# A nanobody against a putative pterin-4-alpha-carbinolamine dehydratase

The surface that this nanobody covers on its target, a putative pterin-4-alpha-carbinolamine dehydratase, is made up of one face of a helix, an adjacent stretch of β-sheet and a short loop. It offers a cluster of leucines, several charged side chains and exposed backbone.

The target's sequence is: MTERLSDTARKTVLGPLLDNGWELLGDRDAMRKTFKFKDFTEAFGWMTRAAMFAEKWDHHPEWSNTYNTVVVTLTTHDVDGLSALDAKLARKMDGL

The starting nanobody's sequence is: QLQLVESGGGLVQAGGSLRLSCTASGRTAAMGWFRQGPGKEREFVALIDRDGSDTYYADSVKGRFTISRDNAKNTLYLQMNSLKSEDTAVYYCAAGDVLSLNPKRWDYWGKGTRVTVSS

Co-folded model of the target and the binder:
Amino acid sequence: MTERLSDTARKTVLGPLLDNGWELLGDRDAMRKTFKFKDFTEAFGWMTRAAMFAEKWDHHPEWSNTYNTVVVTLTTHDVDGLSALDAKLARKMDGL
Amino acid sequence: QLQLVESGGGLVQAGGSLRLSCTASGRTAAMGWFRQGPGKEREFVALIDRDGSDTYYADSVKGRFTISRDNAKNTLYLQMNSLKSEDTAVYYCAAGDVLSLNPKRWDYWGKGTRVTVSS
């Protein structure tokens, strides 16, 4: 069962993600990061690898790609906010 | 145009304490304290969300500094304890739409207040 991150969990989970360049949105309980690559092929290849994990975990990002740039927004609509699945996918994306 | 005015800076001995304040001219969402030492880039110190429930600290200040805000007074605070010489910097108040460690992601800045920590 997916739940919103508790206040306690947010302190331990979101801090490291902020350190890696994620930002918390002000108008919704969501986080966003811009990834930049050498060119379109590198960006699309990265998105394909990330999509494999998103599909495996049944947890999909809101994202867009323009040439070498991918903007990723993560949130869990079922709970109207950030969940552990968002953090899990964010950590995987930072490592790809 | 939102305006931010810092106060509370000054000269303090190492091991001492200082409390910074930042008064905003209107309501704000995310707020934060940043600092810039001589010849260095502006770096994040502490961040706080709109209602004060999410706070984040740079590793160098954890356990020593406390960020808080009073939304009724549109005022942000930074309680600085156990000050060290490396805390010497100009401290800037920032406000913006996102909570981010990157100074470039913040829309509004104060002019800063100088903190000097002597040995």

Residues are numbered sequentially along each chain, without an antibody numbering scheme. Every structure here, and every verdict on whether binding rises, falls or holds, is computed rather than measured.

At the start, the binder's third hypervariable loop, CDR3, runs along target residues Glu23 to Gly26 and reaches the helix at Leu18 and Asp19. From its second loop, CDR2, Asp54 pairs with target Arg10, while Tyr56 lies against target Leu14, Gly15, Leu18 and Leu24.

## CDR3 along the target strand

Does tryptophan in place of the binder's Leu99 make it less effective at binding? Yes, it is predicted to be far less effective than the starting design. Leu99 rests against target Leu24, and their backbones share a hydrogen bond. With tryptophan, no reliable bound arrangement emerges, perhaps because the double ring is too bulky to let the backbones meet.

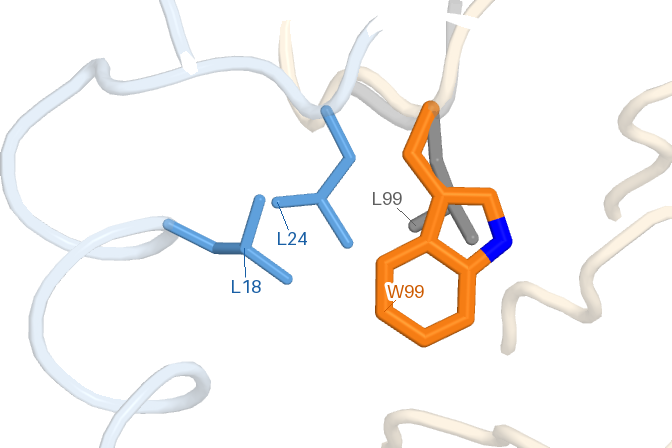
Tryptophan (orange) in place of Leu99 (gray), laid onto the earlier design's pose, with target Leu18 and Leu24 in blue. Here and below, any dashes link polar atoms that lie close in one sampled model; the text goes by what most predictions agree on, which may be fewer bonds.

Is the variant with isoleucine in place of Leu99 an improvement over the starting design? Yes, it is a predicted improvement, and it becomes the best design so far. Isoleucine keeps both interactions with target Leu24 and, in this model, also touches Leu18. Elsewhere, binder Tyr56 and Ser100 lose their packing against target Gly15 and Glu23, respectively. Isoleucine branches at its β-carbon, next to the backbone, which may favor an extended shape suited to pairing with a strand.

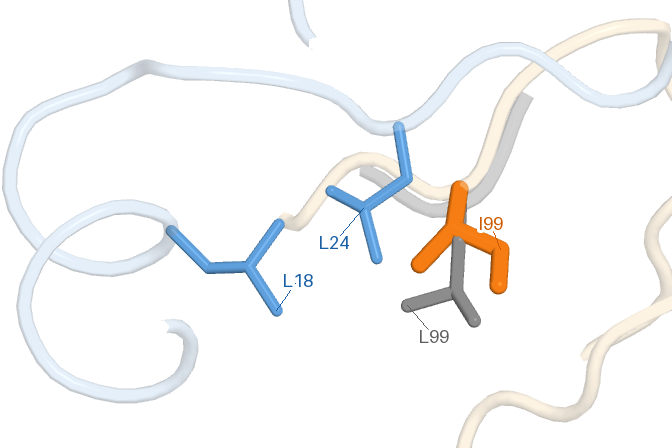
Isoleucine in place of Leu99, with target Leu18 and Leu24.

True or false: methionine in place of the new Ile99 would cost some binding? True, modelled binding is lost, so isoleucine stays. Methionine holds on to target Leu24 but misses Leu18, and binder Val98 slips off Leu24. The binder gains a backbone hydrogen bond from Thr55 to target Lys11, and packing of Ser100 and Arg105 against target Glu23. These apparently cannot make up for a more flexible side chain at position 99.

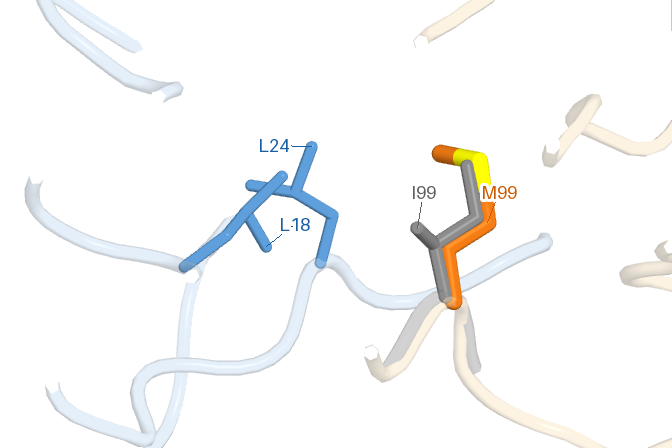
Methionine in place of Ile99, with target Leu18 and Leu24.

Does threonine in place of the binder's Arg105 bring about stronger binding? No, predicted binding weakens sharply. Arg105 forms a salt bridge with target Glu23, although it also sits near the positive charge of target Arg32. The threonine variant cannot be placed on the target with confidence, which suggests that the bridge is worth more than any relief from repulsion.

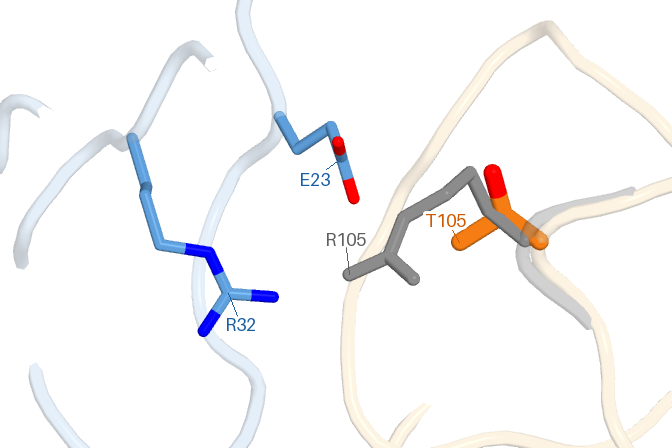
Threonine in place of Arg105, with target Glu23 and Arg32.

## The helix face and the target loop

Does asparagine in place of the binder's Tyr56 help or harm? It harms predicted binding severely. In the best design so far, the tyrosine lies across target Leu14, Leu18 and Leu24, whereas with asparagine the binder's position becomes uncertain. A small polar amide is probably a poor cover for three leucines.

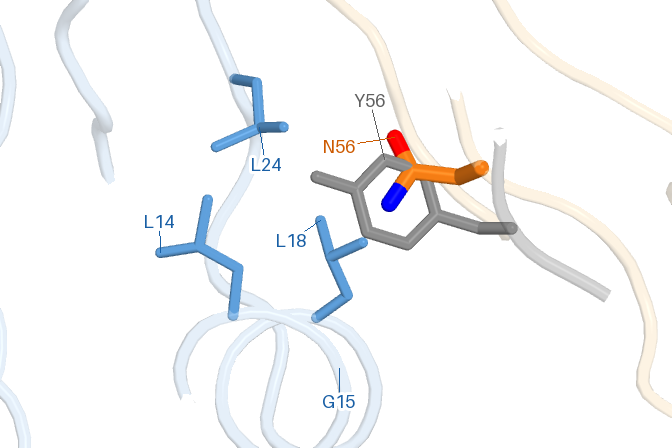
Asparagine in place of Tyr56, with target Leu14, Gly15, Leu18 and Leu24.

Does glutamate in place of Arg50 render the binder less effective? Yes, it is computed to be less effective. Either side chain only grazes target Gly26, and elsewhere binder Leu101 loses contact with target Asp19. The contacts explain little, though a negative charge may be unwelcome near target Asp27.

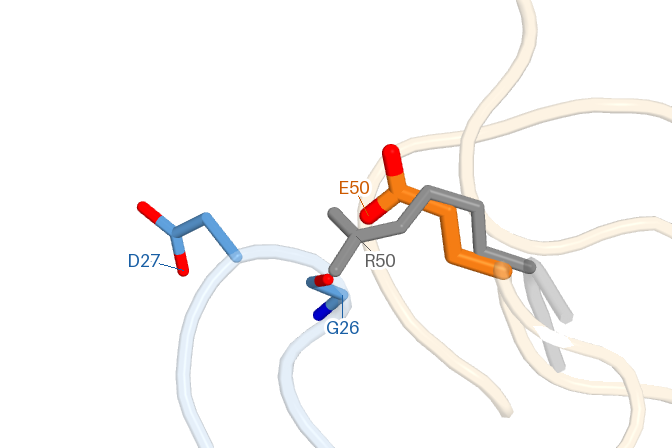
Glutamate in place of Arg50, with target Gly26 and Asp27.

Is valine in place of the binder's Leu101 an improvement over the best design so far? Yes, the prediction improves, and Val101 is carried forward with Ile99. Leucine touches both Leu18 and Asp19 on the target helix, while valine touches only Leu18. Binder Tyr56 regains target Gly15, and binder Val98 loses target Leu24. The shorter side chain may keep the useful hydrophobic contact without crowding a carboxylate that prefers water.

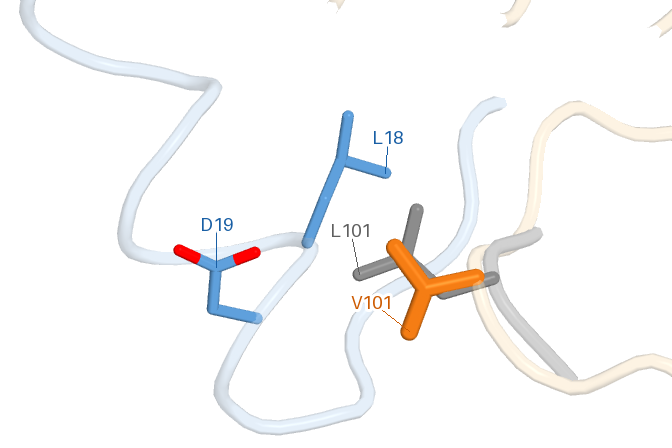
Valine in place of Leu101, with target Leu18 and Asp19.

True or false: proline in place of the binder's Ala30 would cost some binding? False, the binder is predicted to gain, and Pro30 joins the best design so far. Alanine has no consistent contact with the target, and proline merely brushes target Gly26. So faint a touch hardly explains the gain, but proline's ring restricts the backbone and might steady the binder's first hypervariable loop.

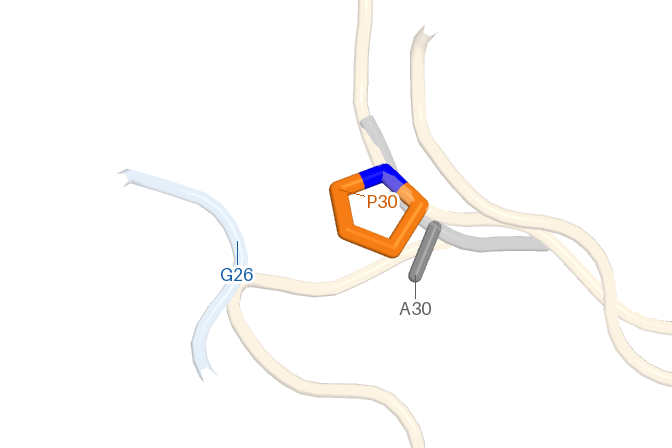
Proline in place of Ala30, with target Gly26.

Does glutamate in place of the binder's Asp97 bring about stronger binding? No, computed binding roughly matches that of the best design so far, and aspartate is kept. Both residues make a backbone hydrogen bond to the backbone of target Gly26. That bond does not use the side chain, so an extra carbon with the same charge plausibly matters little.

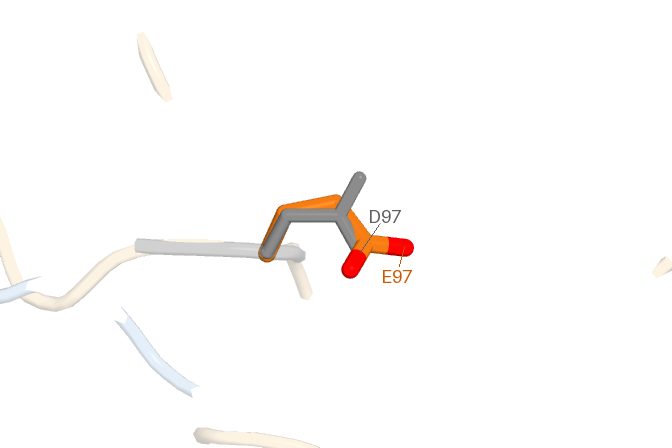
Glutamate in place of Asp97, with no target residue close enough to be drawn.

With Pro30 and Val101 now present, does glutamate in place of Arg50 help or harm the binder? Again it harms predicted binding. In this background the arginine donates a hydrogen bond to the backbone of target Gly26, a residue that glutamate only skims. A carboxylate cannot stand in as the donor, but the earlier loss came without this bond, so charge may be the common cause.

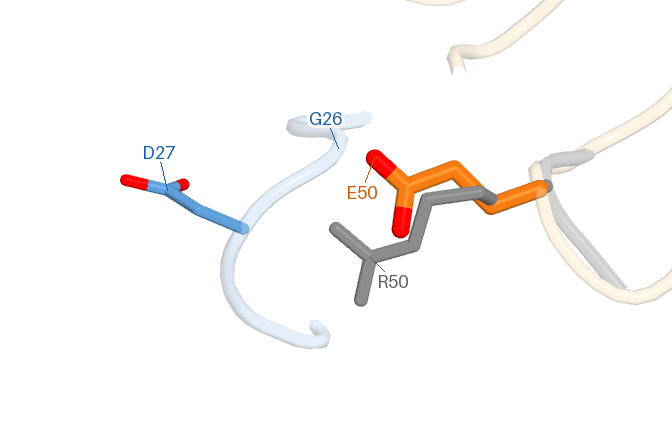
Glutamate in place of Arg50, beside target Gly26 and Asp27.

Does glutamate in place of Asp54 make the binder less effective? Yes, it is less effective in the prediction. Both acids lie against target Arg10 and form a salt bridge with it, so the contacts do not account for the difference. Possibly the longer side chain gives up more freedom to make the same pair.

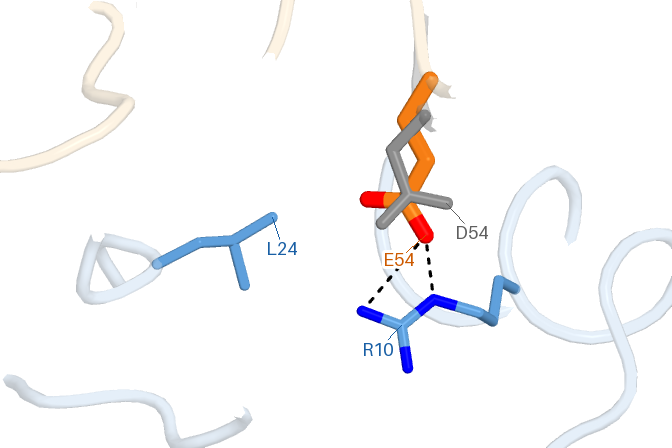
Glutamate in place of Asp54, with target Arg10 and Leu24.

## In and around the leucine cluster

Is the variant with glutamate in place of the binder's Ile99 an improvement? No, it is a predicted step backward. Glutamate preserves the backbone bond and the packing with target Leu24, but setting a charge against a leucine is likely to be costly. In addition, binder Asp54 now sits near the like charge of target Asp7, and binder Tyr56 loses target Gly15.

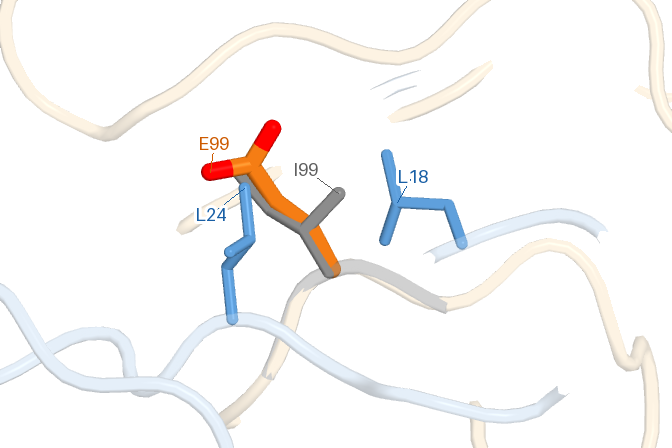
Glutamate in place of Ile99, with target Leu18 and Leu24.

True or false: going back to leucine in place of Ile99 would cost the binder something? True, predicted binding falls, in agreement with the earlier comparison of these isomers. Here both make the same backbone bond and packing with target Leu24, and neither makes steady contact with Leu18. The contacts do not separate them, which leaves the position of the branch as a likelier explanation than reach toward Leu18.

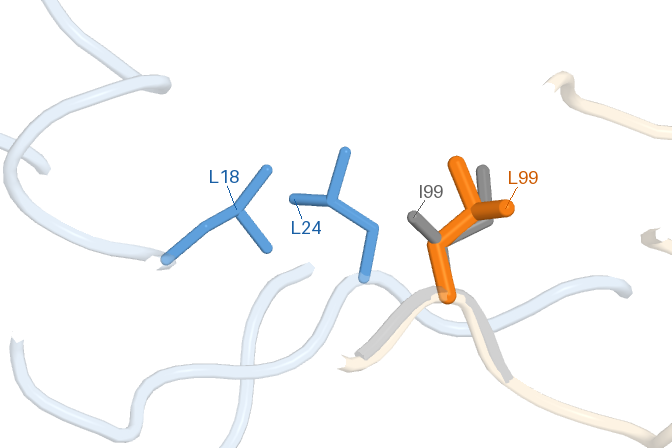
Leucine in place of Ile99, with target Leu18 and Leu24.

Does aspartate in place of the binder's Tyr56 bring about stronger binding? No, modelled binding weakens greatly. Tyrosine covers target Leu14, Gly15, Leu18 and Leu24, and the aspartate variant finds no dependable seat on the target. It presumably suffers both from losing the ring and from bringing a charge to a hydrophobic patch.

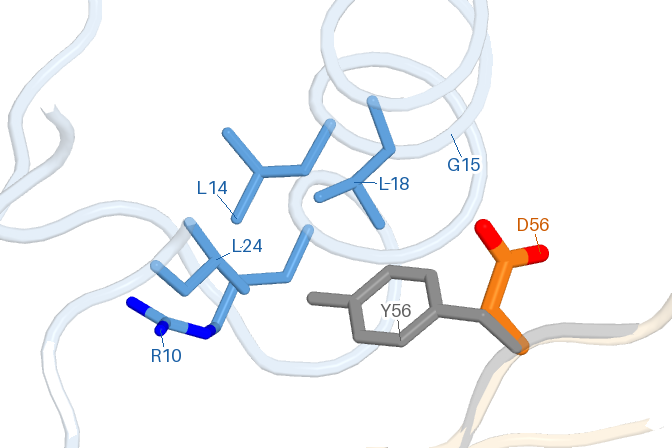
Aspartate in place of Tyr56, laid onto the earlier design's pose, with target Arg10, Leu14, Gly15, Leu18 and Leu24.

Does serine in place of the binder's Thr55 help or harm? Neither, really: the prediction is about the same, and threonine stays. Each makes only glancing contact with target Lys11, although with serine, binder Tyr56 loses its touch on target Gly15. Threonine's extra methyl group seems to contribute little.

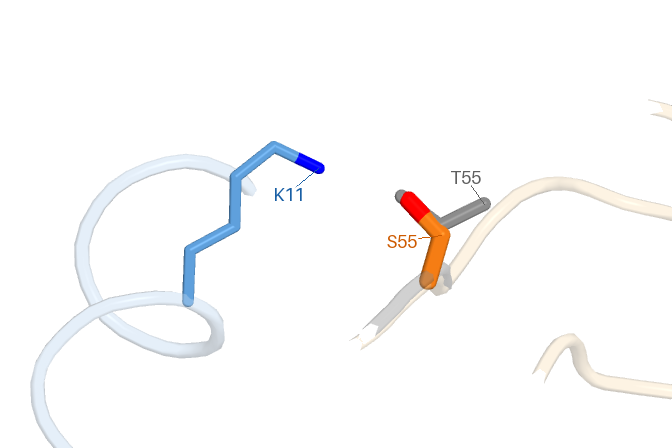
Serine in place of Thr55, with target Lys11.

## The target strand and its neighbors

Does tyrosine in place of Arg105 render the binder less effective? Yes, it is expected to be far less effective. Tyrosine cannot reproduce arginine's salt bridge with target Glu23, and the modelled complex becomes unreliable. Since a large neutral residue fares poorly, as the small threonine does, the positive charge is probably what matters.

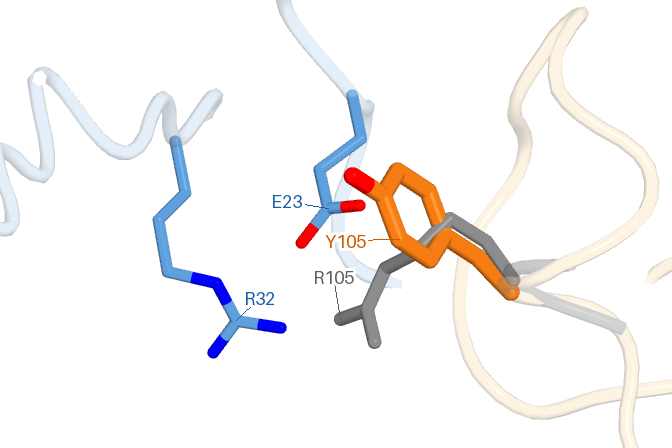
Tyrosine in place of Arg105, laid onto the earlier design's pose, with target Glu23 and Arg32.

Is isoleucine in place of the binder's Asp97 an improvement over the best design so far? No, it is a large step backward in predicted binding. The backbone hydrogen bond with target Gly26 survives, so the contacts leave the loss unexplained. Given that glutamate is tolerated, an acidic or at least polar side chain may be needed to support the shape of CDR3.

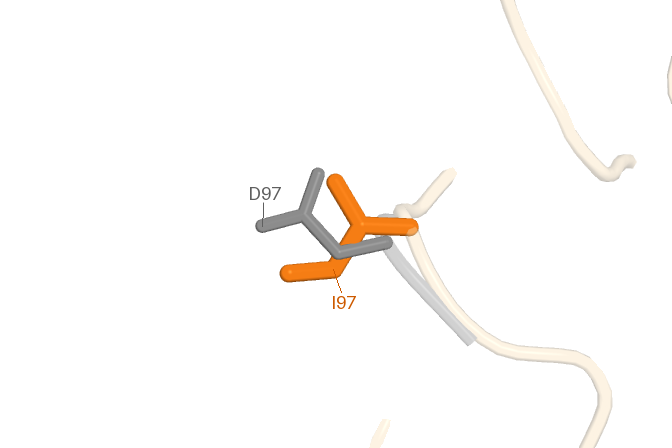
Isoleucine in place of Asp97, with no target residue close enough to be drawn.

True or false: valine in place of the binder's Ile99 would cost some binding? False, predicted binding is about the same, and with no clear gain isoleucine remains. Valine makes the same backbone bond and packing with target Leu24. It is one carbon smaller but also β-branched, which supports the idea that branching counts for more than length here.

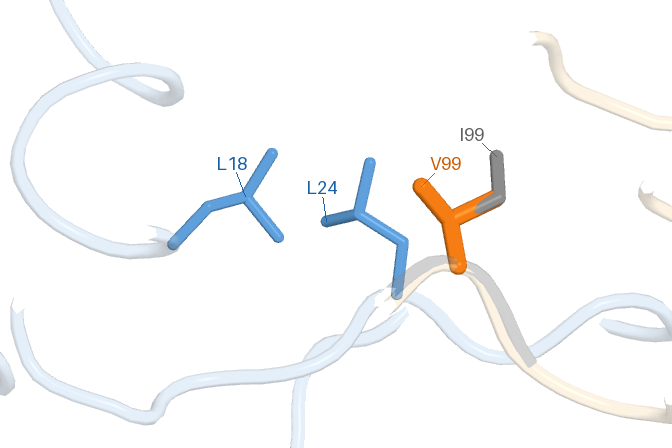
Valine in place of Ile99, with target Leu18 and Leu24.

Does methionine in place of the binder's Tyr56 bring about stronger binding? No, computed binding is far weaker. Where tyrosine spans target Leu14, Gly15, Leu18 and Leu24, methionine yields no trustworthy placement of the binder. Hydrophobic character alone therefore seems insufficient, and the patch probably favors a broad, rigid ring.

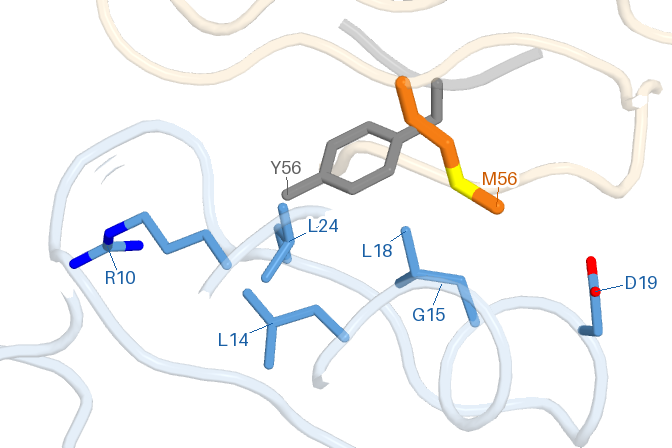
Methionine in place of Tyr56, with target Arg10, Leu14, Gly15, Leu18, Asp19 and Leu24.

## The whole interface

The best design overall has proline in place of Ala30, isoleucine in place of Leu99 and valine in place of Leu101. It is predicted to bind far better than the starting design, and its interface is modelled with confidence.

Its sequence is: QLQLVESGGGLVQAGGSLRLSCTASGRTAPMGWFRQGPGKEREFVALIDRDGSDTYYADSVKGRFTISRDNAKNTLYLQMNSLKSEDTAVYYCAAGDVISVNPKRWDYWGKGTRVTVSS

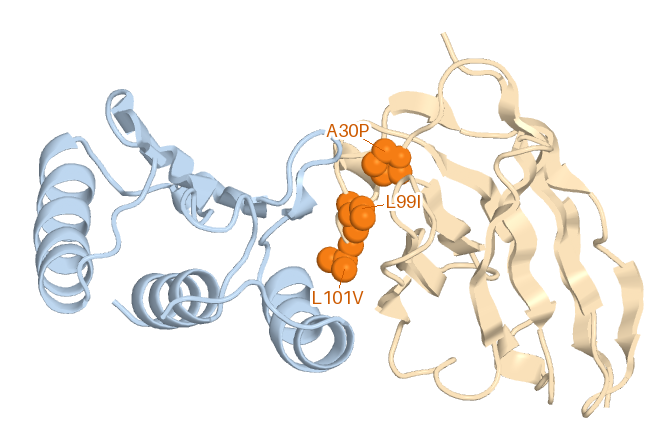
The final complex, with the target in pale blue, the binder in pale orange and the side chains that differ from the start as orange spheres.

So what does this target want from a binder? On the leucine cluster, the predictions favor tyrosine at binder position 56, though no other aromatic residue is tested there. They also favor compact, β-branched hydrophobic residues: isoleucine or valine at 99 against target Leu24, and valine at 101 against target Leu18. The binder's backbone at 97 and 99 pairs with target Gly26 and Leu24, while Val98 between them lies against target Glu23 and Leu25.

Around that center, the predictions favor a binder with arginine at 105 for target Glu23, aspartate at 54 for target Arg10, and arginine at 50 by the target loop. They also favor proline at 30 and either acid at 97, for reasons the contacts do not reveal.

The largest predicted losses come from giving up Tyr56 or Arg105, or from putting tryptophan at 99 or isoleucine at 97. The predictions also advise against leucine or methionine at 99, and against glutamate at 50, 54 or 99.